# Fitting a nanobody to a DUF4258 protein

The starting design is a 116-residue nanobody that sits against several strands and their neighbouring loops on a DUF4258 domain-containing protein from Gammaproteobacteria.

Target sequence: MKVRKTKKWLAENDHLIHATMQKVASHVQREEGEWVLNTITLEGQDIPFKYKRRRRYKSLNGARVDIVYYPDKEVIARMTFEYMKVVKIALS

Starting design: EVQLVESGGGLVQPGRSLTLSCAASGFGIRFAALGWYRQAPGKQRELVAAIFGTRASYADSVKGRFTISRDNAKNSIYLQMNSLRPEDTALYYCAALNLLTYDLYWGQGTQVTVSS

Predicted complex (target, then binder):
Amino acid sequence: MKVRKTKKWLAENDHLIHATMQKVASHVQREEGEWVLNTITLEGQDIPFKYKRRRRYKSLNGARVDIVYYPDKEVIARMTFEYMKVVKIALS
Amino acid sequence: EVQLVESGGGLVQPGRSLTLSCAASGFGIRFAALGWYRQAPGKQRELVAAIFGTRASYADSVKGRFTISRDNAKNSIYLQMNSLRPEDTALYYCAALNLLTYDLYWGQGTQVTVSS
């Protein structure tokens, strides 16, 4: 289901940003309900990159990754802030 | 231990200016969403201004009069308040949301009183 939605979704979302060989400066994993929220920072960028997993995986801290993402917004305590929503991330 | 310490509050006349400062310790504010909130007696706490990176936003009641800023090197957040009105009288709090951990921190507040 999501795999077929992902192919169609990518065709409808030409705003996706692709970056290769990006060094991960930090990686935080935090459990929230049934999900593990992942937040990473990349060297040279001040904005967080976020994605969800169903469990904890090995930390990407210090690794180089290829990443596909788009800008998104979140509201917490009435503050609105931007983050990068990760669609795909893999070791380079 | 994370601390946020506000300063710069006081009693001022209408039309005057005041600068609030918030010094953070125990974490760096580089990857934080930062805000100034206020609470007047008998009212709910409201967001006054927020900053993320270089982007700032403001409550309608203060837009054009207040400016939020940050200095990452000093690990500090500021609120410049110009053209103060009696309605701005409140206890002002800074807050920081760590965008990596989602921990939310609050200061204890600094009083601003605008009165003749």

Every structure and every effect on binding here comes from computer prediction, and none is measured. Residues are numbered sequentially along each chain, without an antibody numbering scheme.

The binder's Ala33, Leu47, Ala50, Phe52, Leu97 and Leu99 cover a hydrophobic patch around target Pro48, Ile76, Met79 and Phe81. Binder Arg30 and Arg55 form salt bridges with target Asp46 and Glu82, respectively. All three binding loops, CDR1, CDR2 and CDR3, take part, along with the framework. Each design is made from the running best, initially this one, and compared with it.

## CDR1 and CDR2 around the hydrophobic patch

Where does the Ala33Val design stand relative to the running best?

Result: Behind it in predicted binding. In CDR1, Ala33 touches target Met79 and Phe81, whereas valine keeps only Phe81. The binder shifts and gains some contacts, but its Tyr37 loses a hydrogen bond to the backbone of target Ala77, and its Phe52 leaves target Ile47 and Pro48. The branched side chain may be hard to fit with these neighbours.

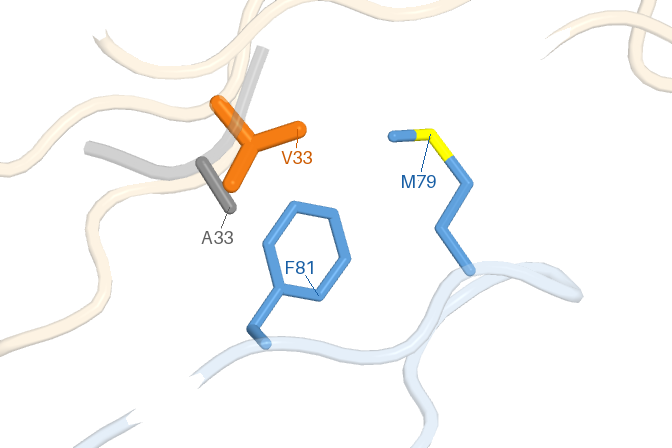
Ala33Val, with the old side chain in gray, the new one in orange, and target Met79 and Phe81 in blue. Here and below, any dashes link polar atoms that lie close in one sampled model; the text counts only contacts that most of the models share.

If we swap in Gly28Ser, Ala33Val and Phe52Ser, does the binder hold on any differently?

Result: Not really; the predicted hold is about the same. Binder position 28 makes no lasting contact either way. In CDR2, Ser52 keeps target Phe81 but gives up Ile47, Pro48 and Glu82, while Val33 now reaches both target Met79 and Phe81. A smaller residue at 52 may make room for valine, though the combined swaps cannot establish that. The starting design stays.

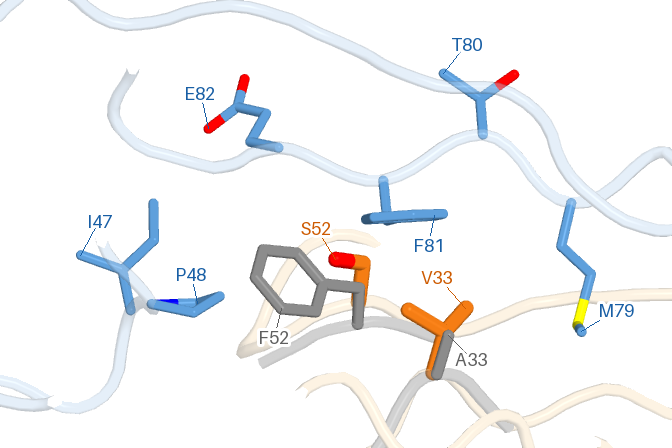
Phe52Ser and Ala33Val beside target Ile47, Pro48, Met79, Phe81 and Glu82.

Does Phe31Lys firm up or reduce the binder's hold?

Result: The modelled hold is greatly reduced. In CDR1, Phe31 lies against target Thr41 and Asp46. Lysine loses Thr41 and forms no salt bridge with Asp46, despite touching it. A broad ring seems to suit this surface better than a flexible, charged chain.

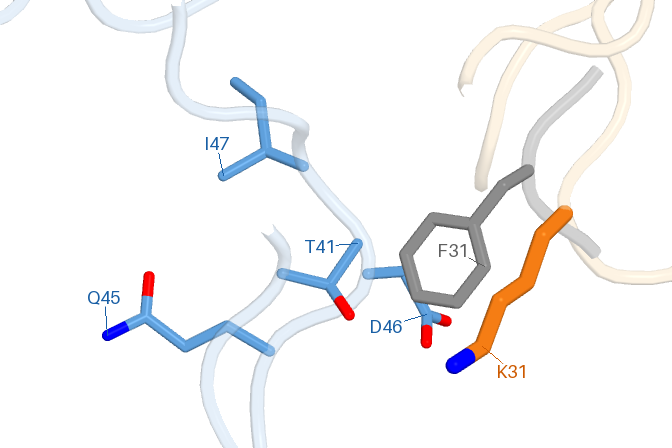
Phe31Lys beside target Thr41, Gln45, Asp46 and Ile47.

Up, down or flat: how does Phe52Gln affect binding?

Result: Up, by prediction, and this becomes the running best. Glutamine gives up the ring's contacts with target Ile47 and Pro48, keeps Phe81 and Glu82, and adds a hydrogen bond to the Glu82 backbone. Elsewhere, binder Tyr37 settles against target Ala77, and binder Tyr102 reaches target Phe81. A slimmer, polar side chain plausibly suits this strand, where the backbone is accessible.

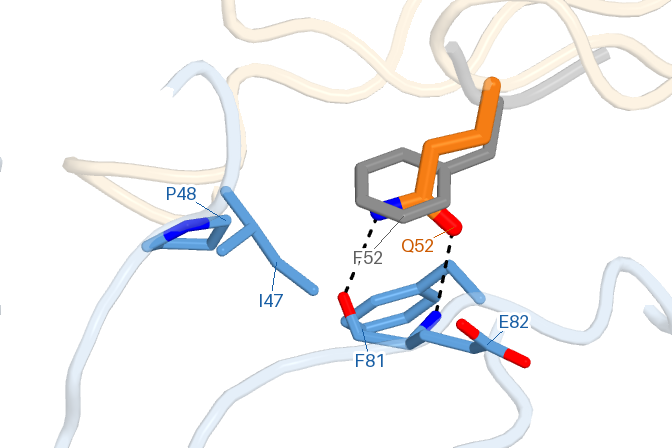
Phe52Gln beside target Ile47, Pro48, Phe81 and Glu82.

Is Gln52Tyr positive, negative or null for affinity?

Result: Negative, most likely, with a large predicted loss. Like glutamine, tyrosine touches target Phe81 and Glu82 and hydrogen-bonds to the Glu82 backbone, so the contacts do not explain the drop. Aromatic bulk may be a liability here.

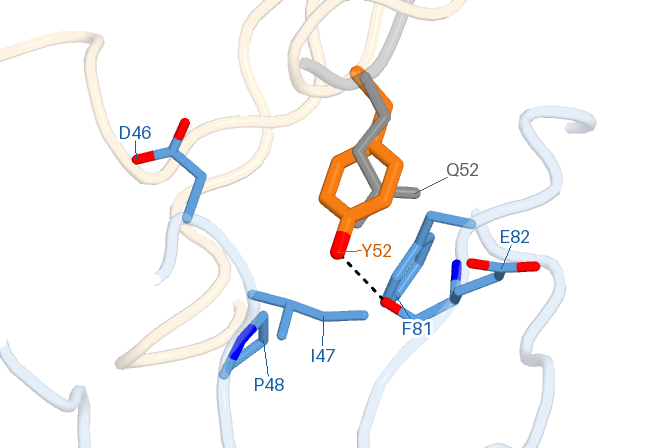
Gln52Tyr beside target Asp46, Ile47, Pro48, Phe81 and Glu82.

## CDR2 and CDR3 at the polar edges

Where does a design with Ala32Ser, Gln52Ser and Tyr102Asp stand against the running best?

Result: Behind it in computed binding. Binder position 32 has no steady partner before or after, and Ser52 loses target Glu82. In CDR3, Tyr102 touches target Arg30, Lys50, Glu74, Ile76 and Phe81, hydrogen-bonding to Lys50 and Glu74. Aspartate trades that broad coverage for salt bridges to target Arg30 and Lys50. No single swap can be blamed.

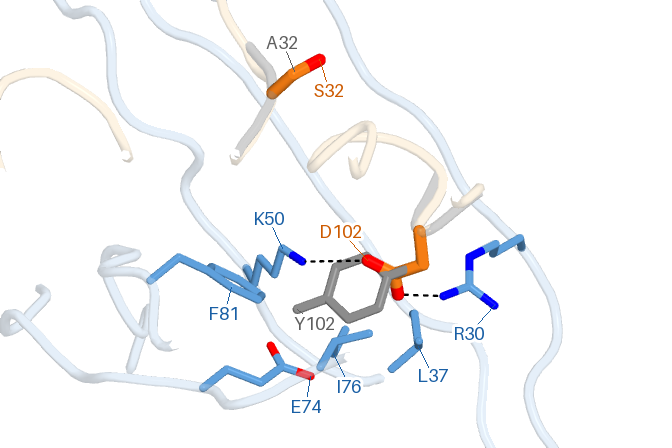
Tyr102Asp and Ala32Ser with target Arg30, Lys50, Glu74, Ile76 and Phe81.

If we swap in Gln52Ser alone, does the hold change?

Result: Not really; it is predicted to be much as before. Serine touches only target Phe81, losing the contact and backbone hydrogen bond with Glu82. That bond therefore looks dispensable, and glutamine's advantage over phenylalanine may owe more to removing the ring. The running best keeps Gln52.

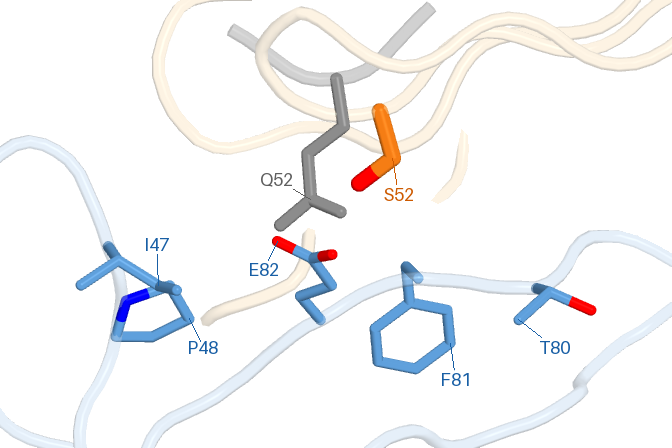
Gln52Ser beside target Ile47, Pro48, Thr80, Phe81 and Glu82.

Do Leu34Gln, Gln52Glu and Tyr102Ile together firm up or reduce the hold?

Result: The predicted hold is sharply reduced. Binder position 34 loses a faint contact with target Met79. Glu52 keeps only target Phe81, and its charge may be unwelcome near target Glu82. Ile102 still meets target Arg30 and Ile76, but its side chain cannot hydrogen-bond to Lys50 or Glu74. Any of these changes could contribute.

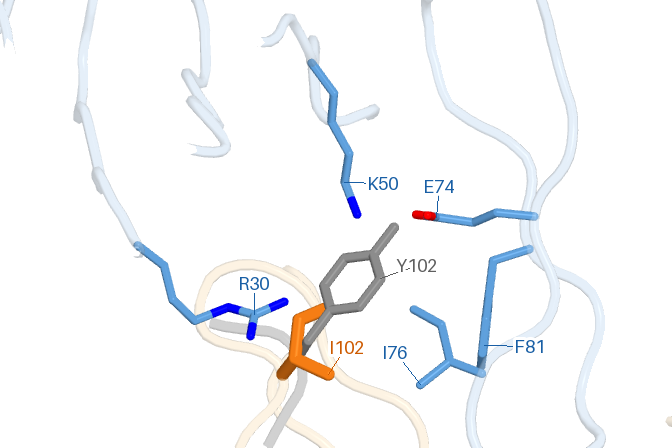
Tyr102Ile beside target Arg30, Lys50, Glu74, Ile76 and Phe81.

Does Gly53Val send binding up or down, or leave it flat?

Result: Up in the prediction, so Val53 joins Gln52 in the running best. Glycine at this CDR2 position has no consistent contact, while valine rests against target Asp46. The added surface probably helps, and valine may also make the loop less flexible.

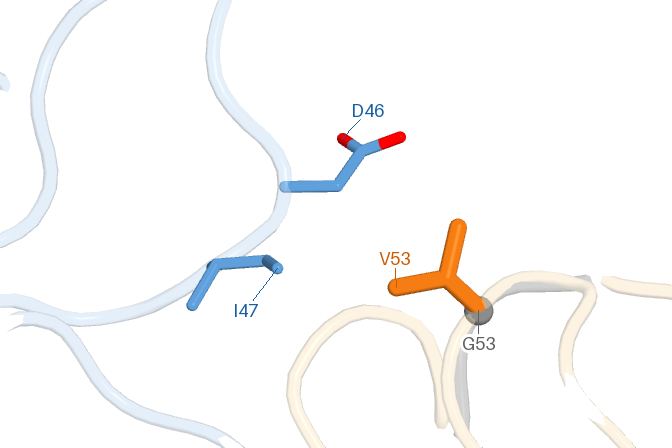
Gly53Val beside target Asp46 and Ile47.

How does Tyr102Asp rate for affinity: positive, negative or null?

Result: Null, most likely, as predicted binding is about level. Aspartate loses target Glu74, Ile76 and Phe81 but forms salt bridges with target Arg30 and Lys50, both of which also gain hydrogen bonds to the CDR3 backbone. These polar links appear to compensate for the missing ring. Tyr102 stays.

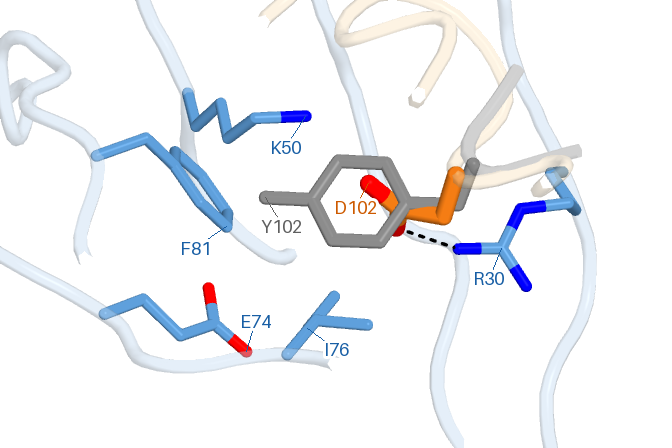
Tyr102Asp beside target Arg30, Lys50, Glu74, Ile76 and Phe81.

With Val53 in place, where does Gln52Tyr stand relative to the running best?

Result: Far behind in predicted binding. Tyrosine again preserves the contacts with target Phe81 and Glu82, backbone hydrogen bond included, leaving the loss unexplained. The same outcome in both backgrounds strengthens the inference that a large ring fits poorly here.

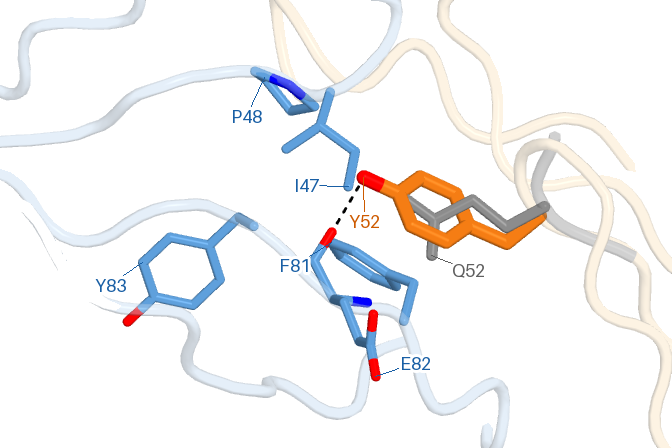
Gln52Tyr beside target Ile47, Pro48, Phe81, Glu82 and Tyr83.

## CDR3 and the centre of the interface

If we swap in Leu97Tyr, Leu100Ile and Tyr102Leu, does the binder hold on differently?

Result: Yes, it is expected to hold less well. Tyr97 meets the same target Ile76 and Phe81 as leucine does, and Ile100 adds target Val28 to the existing Thr41 contact. Leu102 retains only target Arg30. It offers neither tyrosine's hydrogen bonds nor aspartate's salt bridges, a plausible cost that this design does not isolate.

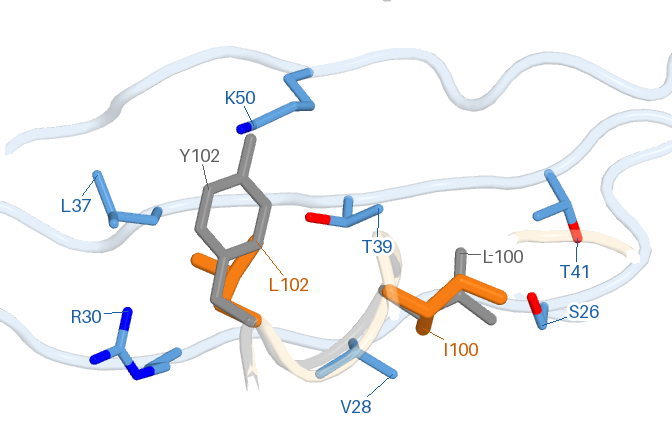
Tyr102Leu and Leu100Ile with target Val28, Arg30, Thr39, Thr41 and Lys50.

Do Ala50Trp, Gln52Arg and Thr101Gln tighten or loosen the hold?

Result: The computed hold is much looser. Trp50 adds considerable bulk yet, like alanine, touches only target Met79. Arg52 loses target Glu82 despite their opposite charges, and Gln101 exchanges a marginal contact with target Arg30 for one with Val28. Binder Tyr37, Leu99 and Tyr102 also lose contacts. Crowding in CDR2 is one possible cause.

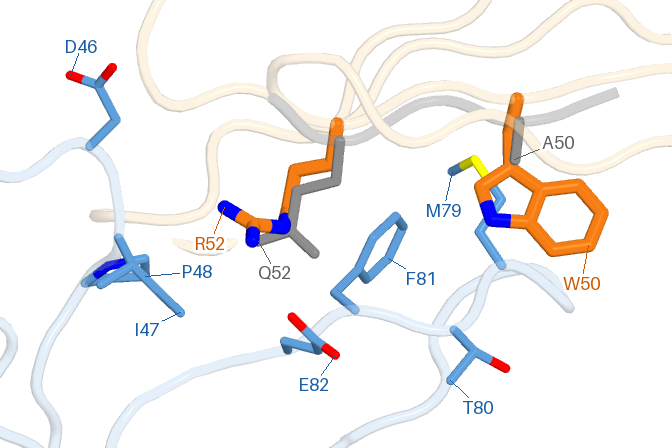
Gln52Arg and Ala50Trp with target Ile47, Pro48, Met79, Phe81 and Glu82.

Up, down or flat: what do Ala33Val, Thr101Val and Asp103Lys do to binding?

Result: Up, as modelled, and all three enter the running best. Val33 keeps target Met79 and Phe81, while binder Tyr37 now leans on target Met79 in place of Ala77, retaining its hydrogen bond. Val101 only grazes target Val28 and Arg30, and binder position 103 has no stable contact with either charge. These modest changes do not show which swap helps. Valine at 33 may be easier to accommodate once Phe52 is gone.

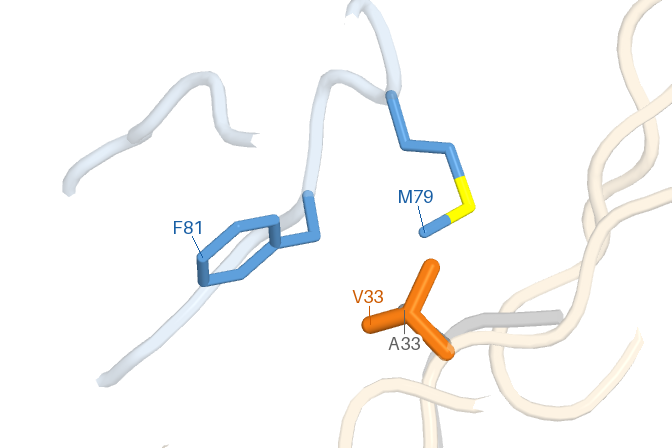
Ala33Val beside target Met79 and Phe81.

## CDR1 and the surface around target Asp46

Would Phe31Thr be positive, negative or null for affinity?

Result: Negative, according to the prediction. Like lysine before it, threonine keeps target Asp46 but loses Thr41. Binder Arg30 still touches target Asp46, though their salt bridge disappears. Both replacements suggest that phenylalanine is useful because it spans this stretch of surface.

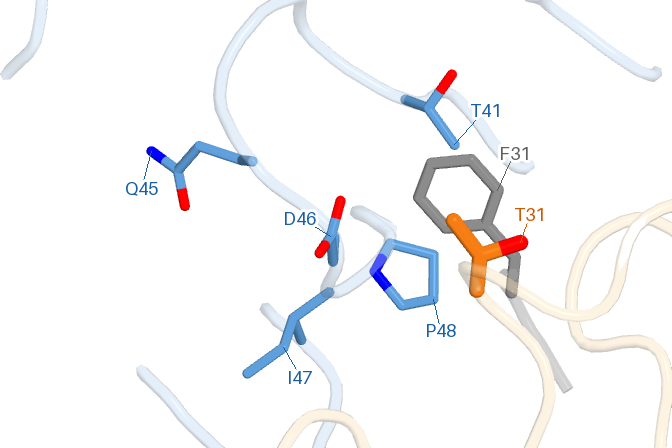
Phe31Thr beside target Thr41, Gln45, Asp46, Ile47 and Pro48.

Where does the design with Arg30Leu, Phe31Asn and Gln52Tyr stand against the running best?

Result: Far behind in modelled binding. Neither Leu30 nor Asn31 stays in touch with the target, so their predecessors' links to target Asp46 and Thr41 vanish. The binder repositions, with Tyr52 meeting target Met79 and Phe81 but leaving Glu82, and binder Tyr37 losing its hydrogen bond. Tyr52 is costly by itself in earlier designs, so the CDR1 swaps' share is uncertain.

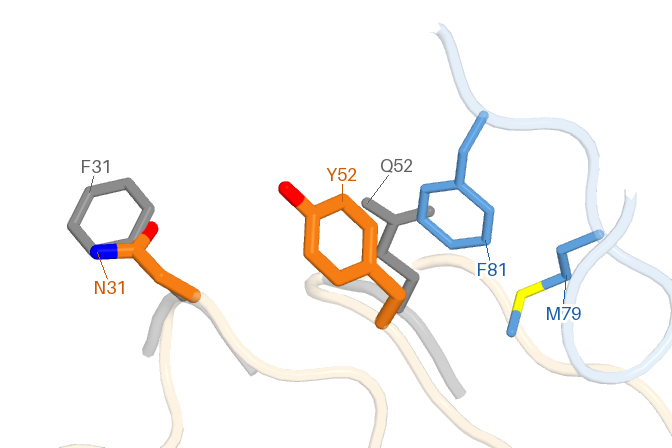
Gln52Tyr and Phe31Asn with target Met79 and Phe81, the old binder overlaid on the new pose.

Do Arg30His, Leu99Tyr and Leu100Met firm up or reduce the hold?

Result: The predicted hold is greatly reduced. His30 loses the salt bridge to target Asp46, and binder Phe31 leaves that residue too. Tyr99 keeps leucine's contacts with target Pro48 and Phe81. Met100 lies across target Ser26, Val28, Thr39 and Thr41, an area leucine only skims. That added contact does not rescue the design, perhaps because the link to Asp46 matters more, but the swaps are not tested separately.

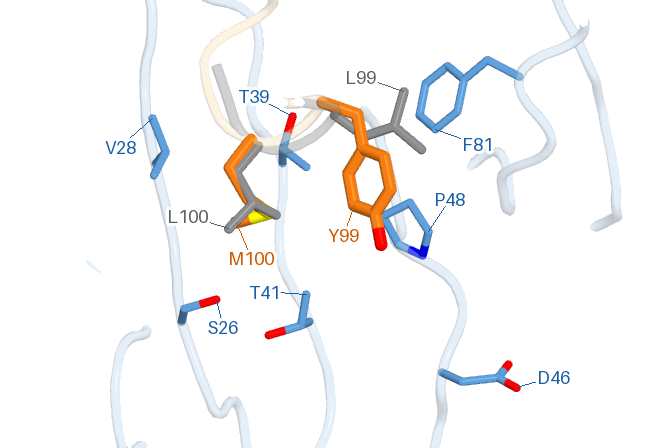
Leu100Met and Leu99Tyr with target Ser26, Val28, Thr39, Thr41, Pro48 and Phe81.

## The whole interface

The best design overall carries Ala33Val, Phe52Gln, Gly53Val, Thr101Val and Asp103Lys. It is predicted to bind far better than the start, and its interface is modelled with confidence.

Final design: EVQLVESGGGLVQPGRSLTLSCAASGFGIRFAVLGWYRQAPGKQRELVAAIQVTRASYADSVKGRFTISRDNAKNSIYLQMNSLRPEDTALYYCAALNLLVYKLYWGQGTQVTVSS

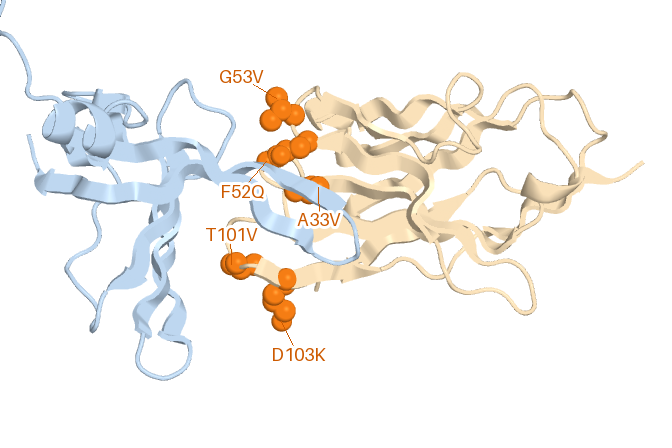
The final complex, with the target in pale blue, the binder in pale orange and side chains that differ from the start as orange spheres.

The predictions favor a hydrophobic centre, with binder Val33, Leu47, Ala50, Leu97 and Leu99 covering target Pro48, Ile76, Met79 and Phe81, and binder Tyr37 hydrogen-bonding to the backbone of target Ala77. Val33 depends on context: it is unfavorable alone in the starting design and enters only alongside Val101 and Lys103.

Around target Asp46, they favor the binder's positively charged Arg30, aromatic Phe31 and compact, nonpolar Val53, although the case for Arg30 rests on combined swaps. Near target Glu82, which pairs with binder Arg55, position 52 does best with a neutral polar residue such as glutamine or serine. Binder position 102 accepts tyrosine or aspartate, both of which make polar bonds to target Lys50.

The predictions argue most clearly against an aromatic ring at binder position 52, especially tyrosine, and against lysine or threonine at 31. With less certainty, they also disfavor a charge at 52, great bulk at 50 and a purely aliphatic side chain at 102.